Side-chain replacements in a nanobody against a nucleoside phosphorylase

A protein surface that mixes greasy and charged side chains poses two problems at once: a partner must shield the hydrocarbon from water without stranding any charge that it covers. The site considered here, a stretch of strands and loops on the pyrimidine/purine nucleoside phosphorylase from Nitrosomonadales, was a surface of this kind. The binder was a nanobody (VHH) of 117 residues.

Target sequence: MSQFDNVSVVKKANVFFDGKCVSHSVLFPDGTRKTVGVIMPGSQLTFNIDAPELMEITSGTCQVKIAGDTAAKTYTAGMQFNVAANSSFEIHAQDAVNYVCSFG

Starting nanobody: QVQLAESGGGLVQPGGSLRLSCSASGGTFSGYIMGWYRQAPGKQRELVASIDAGGSGDTNYADSVKGRFTISRDNVEKRVYLEMNNLKPEDTAVYYCNAEGPFTEYWGQGTQVTVSS

Structure prediction before any mutation:
Amino acid sequence: MSQFDNVSVVKKANVFFDGKCVSHSVLFPDGTRKTVGVIMPGSQLTFNIDAPELMEITSGTCQVKIAGDTAAKTYTAGMQFNVAANSSFEIHAQDAVNYVCSFG
Amino acid sequence: QVQLAESGGGLVQPGGSLRLSCSASGGTFSGYIMGWYRQAPGKQRELVASIDAGGSGDTNYADSVKGRFTISRDNVEKRVYLEMNNLKPEDTAVYYCNAEGPFTEYWGQGTQVTVSS
């Protein structure tokens, strides 16, 4: 079971899309930030992206279509995808999808 | 993409009130945490107030404005408001509307608030 060690967790959650996407910010000793979040079951959301991101799926099953791709791909725990700067992705969460987002 | 436009700034005497409005177009408004930031000349931009995108609409305020300012949002009209009461000279700044998504944020162009006798 993977975990982050020696980090600070922001107690107040970030609540998006009327509660369909909820995350906590995790602050690392080197000054970087990641988010750990959940996308609620049955959600179909489109995310716009400023900076390049790495999305790691830690639990659940979802279909993800990155802008420019012809078809969605299925992601499950242990899989990850990159999204380029100034792009977007669509996600359909079949169940509660847990993720880690790394920025940059 | 979300476009944000602020209005309602102006010159007001100490103790006065103003209501700032920010209209949003594009994107799904309910997807964003909405906020007001301000920047005085020579200072860094600071958070004034924010309101999350949950059903409760939880708010957060800078200590310097608690009890005087109130943030609210109207998801039908896609607007966010800042009611500013008992204004003080130190509230003088450019006020910016902000929309923060999980992976992106947008800024308005700002509206000037000047509190002076």

Every structure and every effect on binding was computed, and none was measured. Residues were numbered sequentially along each chain, without an antibody numbering scheme. Each trial was built on the best design so far, called the parent, and compared with it. The first parent was the starting nanobody, which could not be placed on the target with confidence.

Trial 1. Following G31D, the binder was predicted to bind about as strongly as before. The replacement put a carboxylate on a flexible CDR1 position that had lacked a side chain. Neither version docked reliably, so no contacts could be assigned, and the parent was kept.

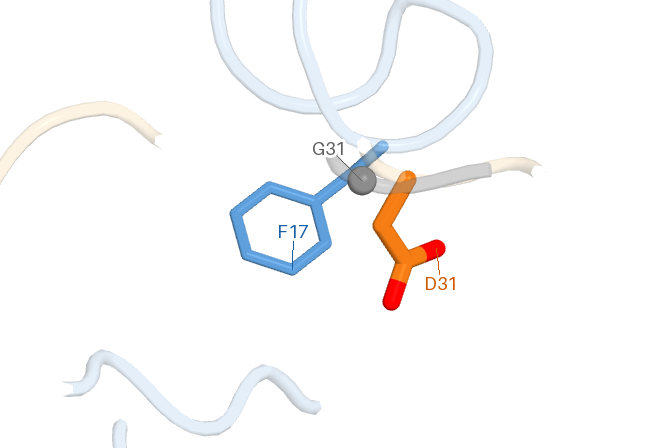
G31D near target Phe17, with the old side chain gray, the new one orange and target residues blue, as in all close-ups. Each close-up shows one of several predicted models, with close polar atoms joined by dashes; the description keeps to bonds found in a majority of the models.

Trial 2. For I33G with Y106T, predicted binding deteriorated relative to the parent. The pair removed a branched hydrocarbon from CDR1 and exchanged an aromatic ring in CDR3 for a small polar group. Lost packing surface was a plausible cost, but the pose remained uncertain and the two effects could not be separated. Both were dropped.

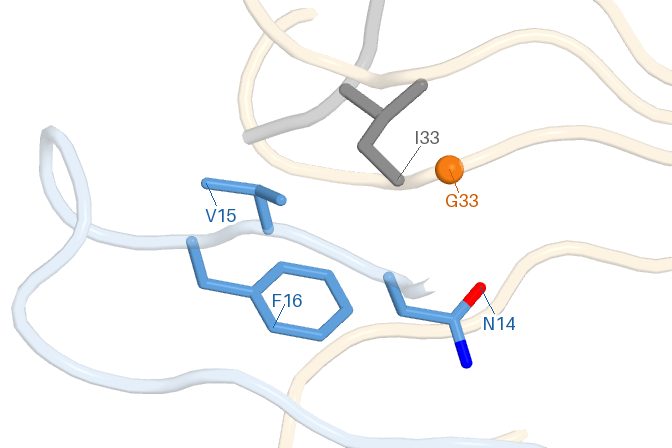
I33G with target Asn14, Val15 and Phe16.

Trial 3. Here F103L was examined, and modelled binding was diminished. Leucine kept this CDR3 position hydrophobic but was shorter than phenylalanine and forked instead of flat. With no dependable pose, a poorer fit was only a conjecture. Binder Phe103 stayed.

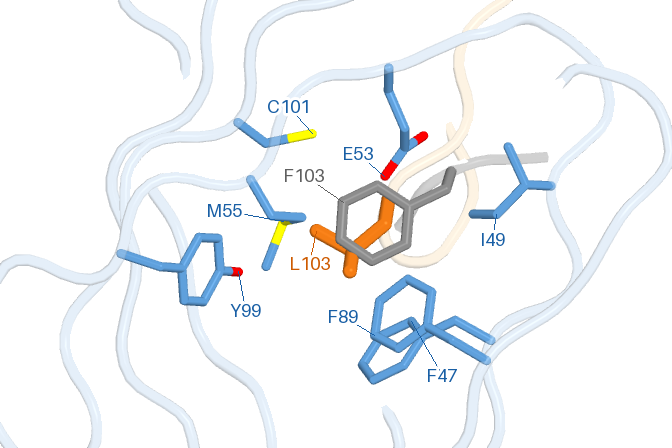
F103L with target Phe47, Ile49, Glu53, Met55, Phe89, Tyr99 and Cys101.

Trial 4. In the Y32F variant, the predicted interaction was weakened. Only a hydroxyl group had been removed from CDR1. Neither design settled on the target, so no lost hydrogen bond could be identified, and the tyrosine was retained.

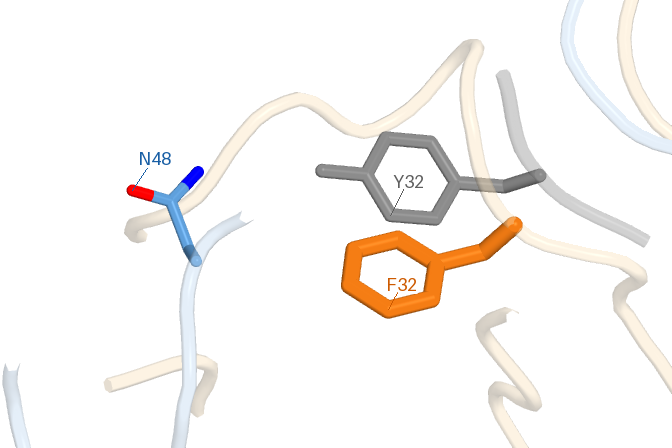
Y32F with target Asn48.

Trial 5. Carrying Y106L, the binder formed a weaker computed interaction than the parent did. Leucine offered neither the ring nor the hydroxyl of tyrosine. This single replacement suggested that hydrophobicity alone was insufficient at this CDR3 position, although the docking was still unresolved. It was discarded.

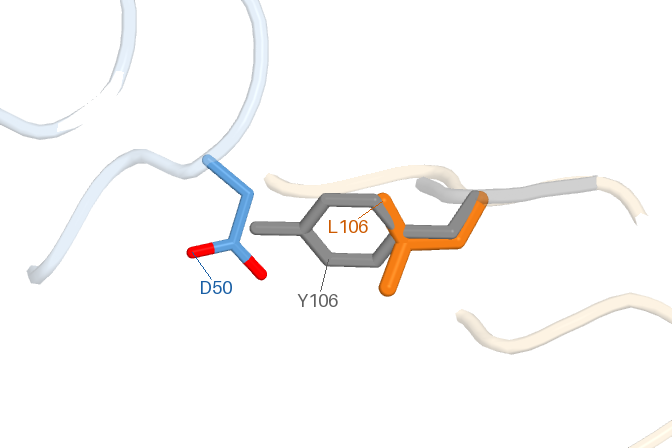
Y106L with target Asp50, the old binder laid onto the new pose.

Trial 6. With G31L engineered in, the nanobody was expected to be a looser partner. Aspartate had been tolerated at this CDR1 position, so merely losing the glycine was an unlikely cause. Leucine's greasy bulk may have been unwelcome, but there were no trustworthy contacts to confirm this. The parent stood.

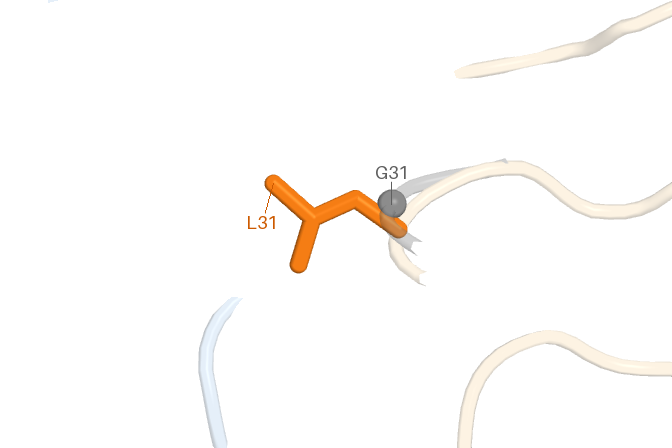
G31L, the old binder laid onto the new pose, with no target residue close enough to draw.

Trial 7. Following D58G, the binder was predicted to bind more weakly. CDR2 lost a negative charge and gained backbone freedom. Either might have mattered, and the ill-defined pose did not distinguish them. Binder Asp58 was kept.

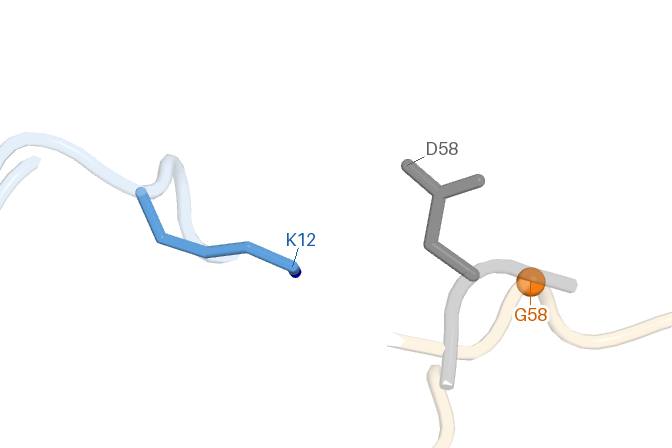
D58G with target Lys12.

Trial 8. For D58Y with T59N, computed binding deteriorated. CDR2 received an aromatic ring and an amide, and again no reliable complex emerged. This trial and the previous one both removed the Asp58 carboxylate, which hinted that it was useful, though the second replacement clouded the comparison. Neither was carried forward.

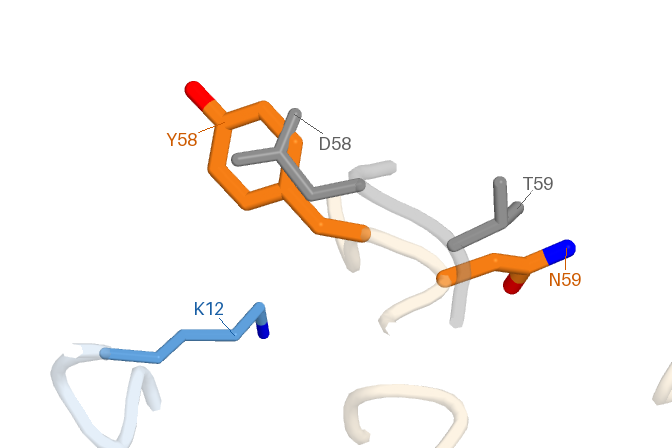
D58Y and T59N with target Lys12.

Trial 9. Here G31D and T104I were examined together, and predicted binding was enhanced. A credible pose appeared for the first time. In CDR1, Asp31 packed against target Phe17, and the two backbones shared a hydrogen bond. In CDR3, Ile104 lay against target Asn48 and Asp50. Isoleucine kept the branching of threonine while replacing its hydroxyl with hydrocarbon, which probably suited close packing. Since G31D alone had changed little, T104I appeared necessary for the gain, but whether it was sufficient went untested. The double variant became the parent.

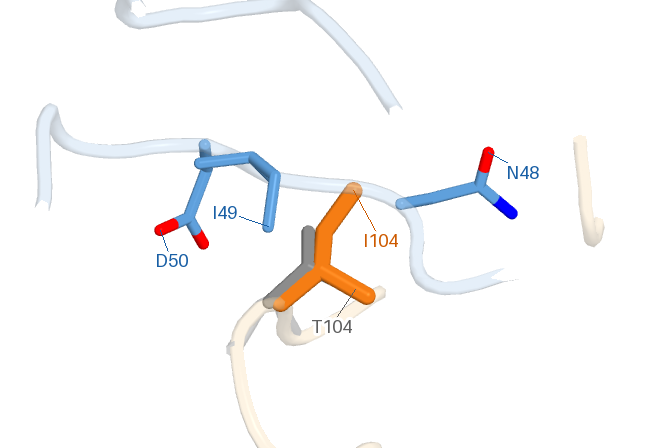
T104I with target Asn48, Ile49 and Asp50.

Trial 10. In the variant with S30G and Y106A, the modelled interaction was greatly weakened. In the parent, Ser30 of CDR1 had only grazed target Asp18, and Tyr106 of CDR3 had only grazed target Asn48. With both trimmed, the complex was no longer well defined. Such light contacts did not explain so large a loss, and altered loop shape was one possibility. Both replacements were rejected.

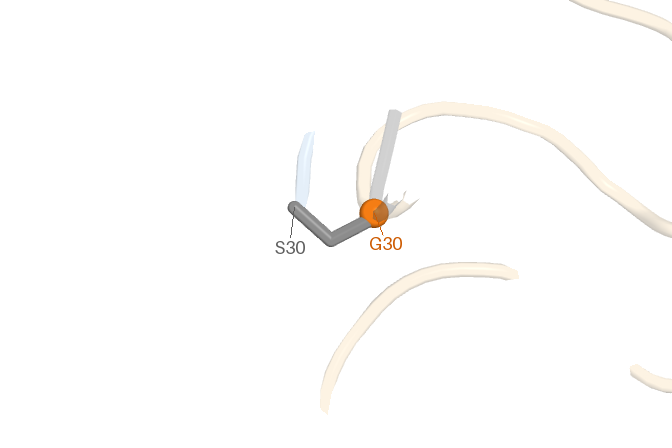
S30G, the variant laid onto the earlier design's pose, with no target residue close enough to draw.

Trial 11. Carrying E100L, the binder formed a far stronger predicted interaction than the parent did. Glu100 of CDR3 had made only glancing contact with target Phe16, whereas Leu100 packed against target Arg33. The likely advantage was that leucine could lie along the arginine without bringing a charge of its own into the interface. The pose also shifted and brought the framework into play: the Gln1 backbone hydrogen-bonded to target Asp50, Tyr37 hydrogen-bonded to target Arg33, and Gln44 rested on target Pro29. Meanwhile Asp31 lost both its packing and its backbone bond with target Phe17, and binder Asp52 left target Val15. The gain thus seemed to involve reseating the whole nanobody. This variant became the parent.

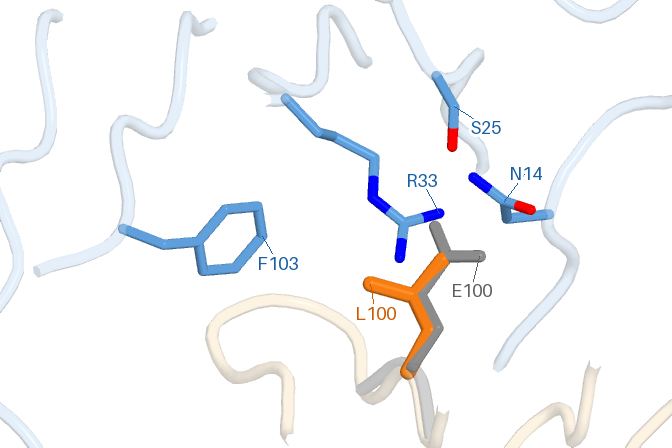
E100L with target Asn14, Ser25, Arg33 and Phe103, the old binder laid onto the new pose.

Trial 12. With E105W engineered in, the nanobody was expected to be a much looser partner. Glu105 of CDR3 had formed a salt bridge with target Arg33 and packed against the target's Phe103. With tryptophan there, no convincing pose remained. The indole could not supply the countercharge and may also have been too large. Unlike the glutamate at position 100, this one had had a charged partner, and it was kept.

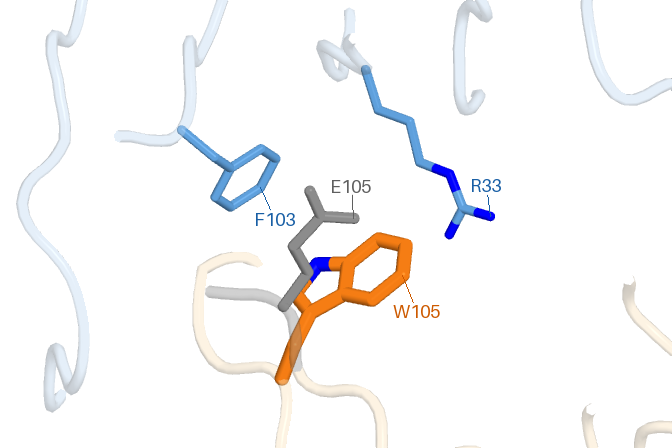
E105W with target Arg33 and Phe103.

Trial 13. Following G101L and P102E, the binder was predicted to bind far more weakly. In the parent's CDR3, Gly101 had brushed target Phe16, while Pro102 had nestled against target Phe16, Phe17 and Phe47. The variant could not be placed reliably. Glutamate would have brought a charge among aromatic rings and removed proline's rigidity, while leucine might have crowded the loop. The loss could not be apportioned, and both were dropped.

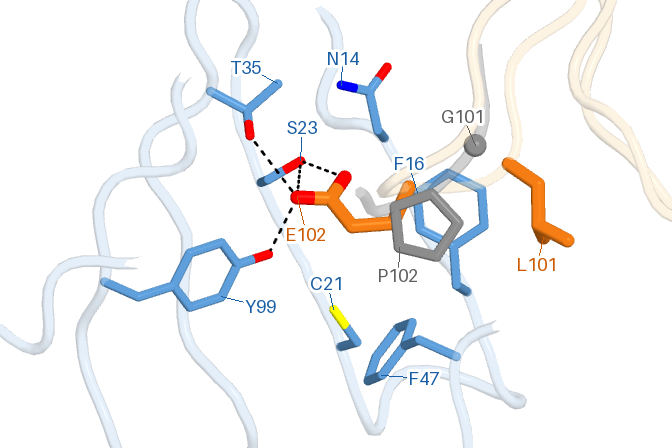
G101L and P102E with target residues including Asn14, Phe16, Cys21, Phe47 and Tyr99.

Trial 14. For T59N, modelled binding persisted essentially unchanged. Threonine and asparagine alike made only marginal contact with target Lys12 from CDR2. The backbone of neighboring Asp58 gained a hydrogen bond to that lysine, without evident benefit. The parent was retained.

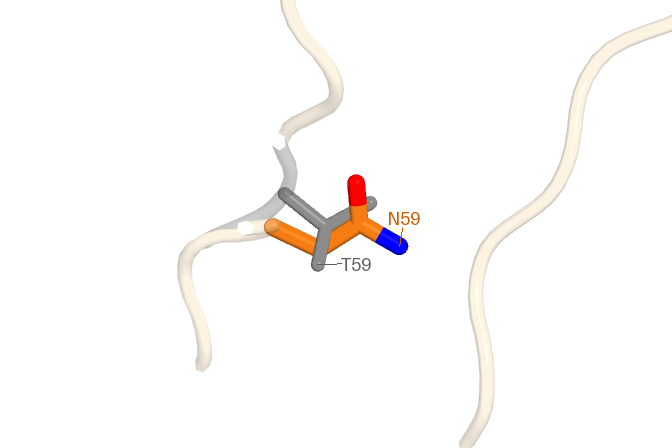
T59N, with no target residue close enough to draw.

Trial 15. Here T59Q was examined, and predicted binding was largely unaffected. The longer amide still only skimmed target Lys12. The similar results for three polar side chains suggested that this position lay at the wet rim of the interface. Thr59 stayed.

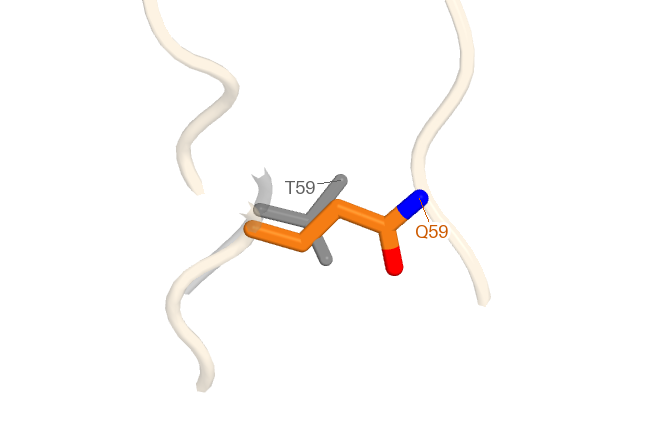
T59Q, with no target residue close enough to draw.

Trial 16. In the F103M variant, the predicted interaction was strengthened. Binder Phe103 had packed against target Phe47, Met55, Phe89, Tyr99 and Cys101, and Met103 met the same residues. The contacts alone therefore did not explain the gain. A long, unbranched, flexible side chain may have fitted this hydrophobic pocket better than a rigid ring. That reading also allowed for the loss with the shorter, forked leucine, although leucine had been tried on a different parent. The replacement was kept.

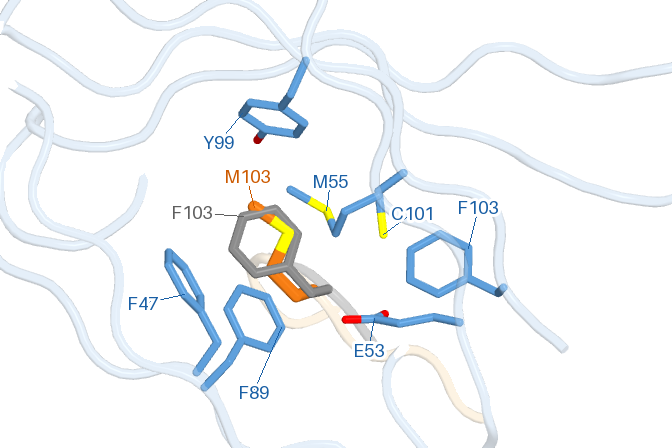
F103M with target Phe47, Glu53, Met55, Phe89, Tyr99, Cys101 and Phe103.

The best design overall carried G31D, E100L, F103M and T104I. It was predicted to bind far better than the starting nanobody, through a confidently modelled interface.

Final nanobody: QVQLAESGGGLVQPGGSLRLSCSASGGTFSDYIMGWYRQAPGKQRELVASIDAGGSGDTNYADSVKGRFTISRDNVEKRVYLEMNNLKPEDTAVYYCNALGPMIEYWGQGTQVTVSS

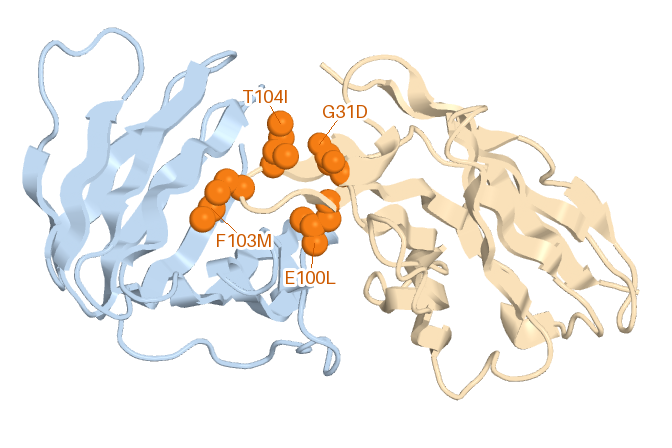
The final complex, with the target pale blue, the binder pale orange and the side chains that differ from the start as orange spheres.

For this target, the predictions favored an interface carried by a largely hydrophobic CDR3. The preferred residues were leucine at 100 against target Asn14 and Arg33, proline at 102 among the target's phenylalanines, flexible methionine at 103 in the pocket, and isoleucine at 104 against target Ile49 and Asp50. In CDR1, Ile33 added packing on target Asn14 and Phe16.

Around that core, the models favored polar groups matched to the target's charges. Target Arg33 took a salt bridge from binder Glu105 and hydrogen bonds from Tyr37 and Asn98. Target Asp50 took hydrogen bonds from binder Tyr106 and the Gln1 backbone, and target Lys12 paired with binder Asp52. Position 59 tolerated each polar side chain tried alone. The predictions argued against glutamate at 100, leucine at 103, tryptophan in place of Glu105, smaller substitutes for Tyr106, and adding bulk and charge together at Gly101 and Pro102.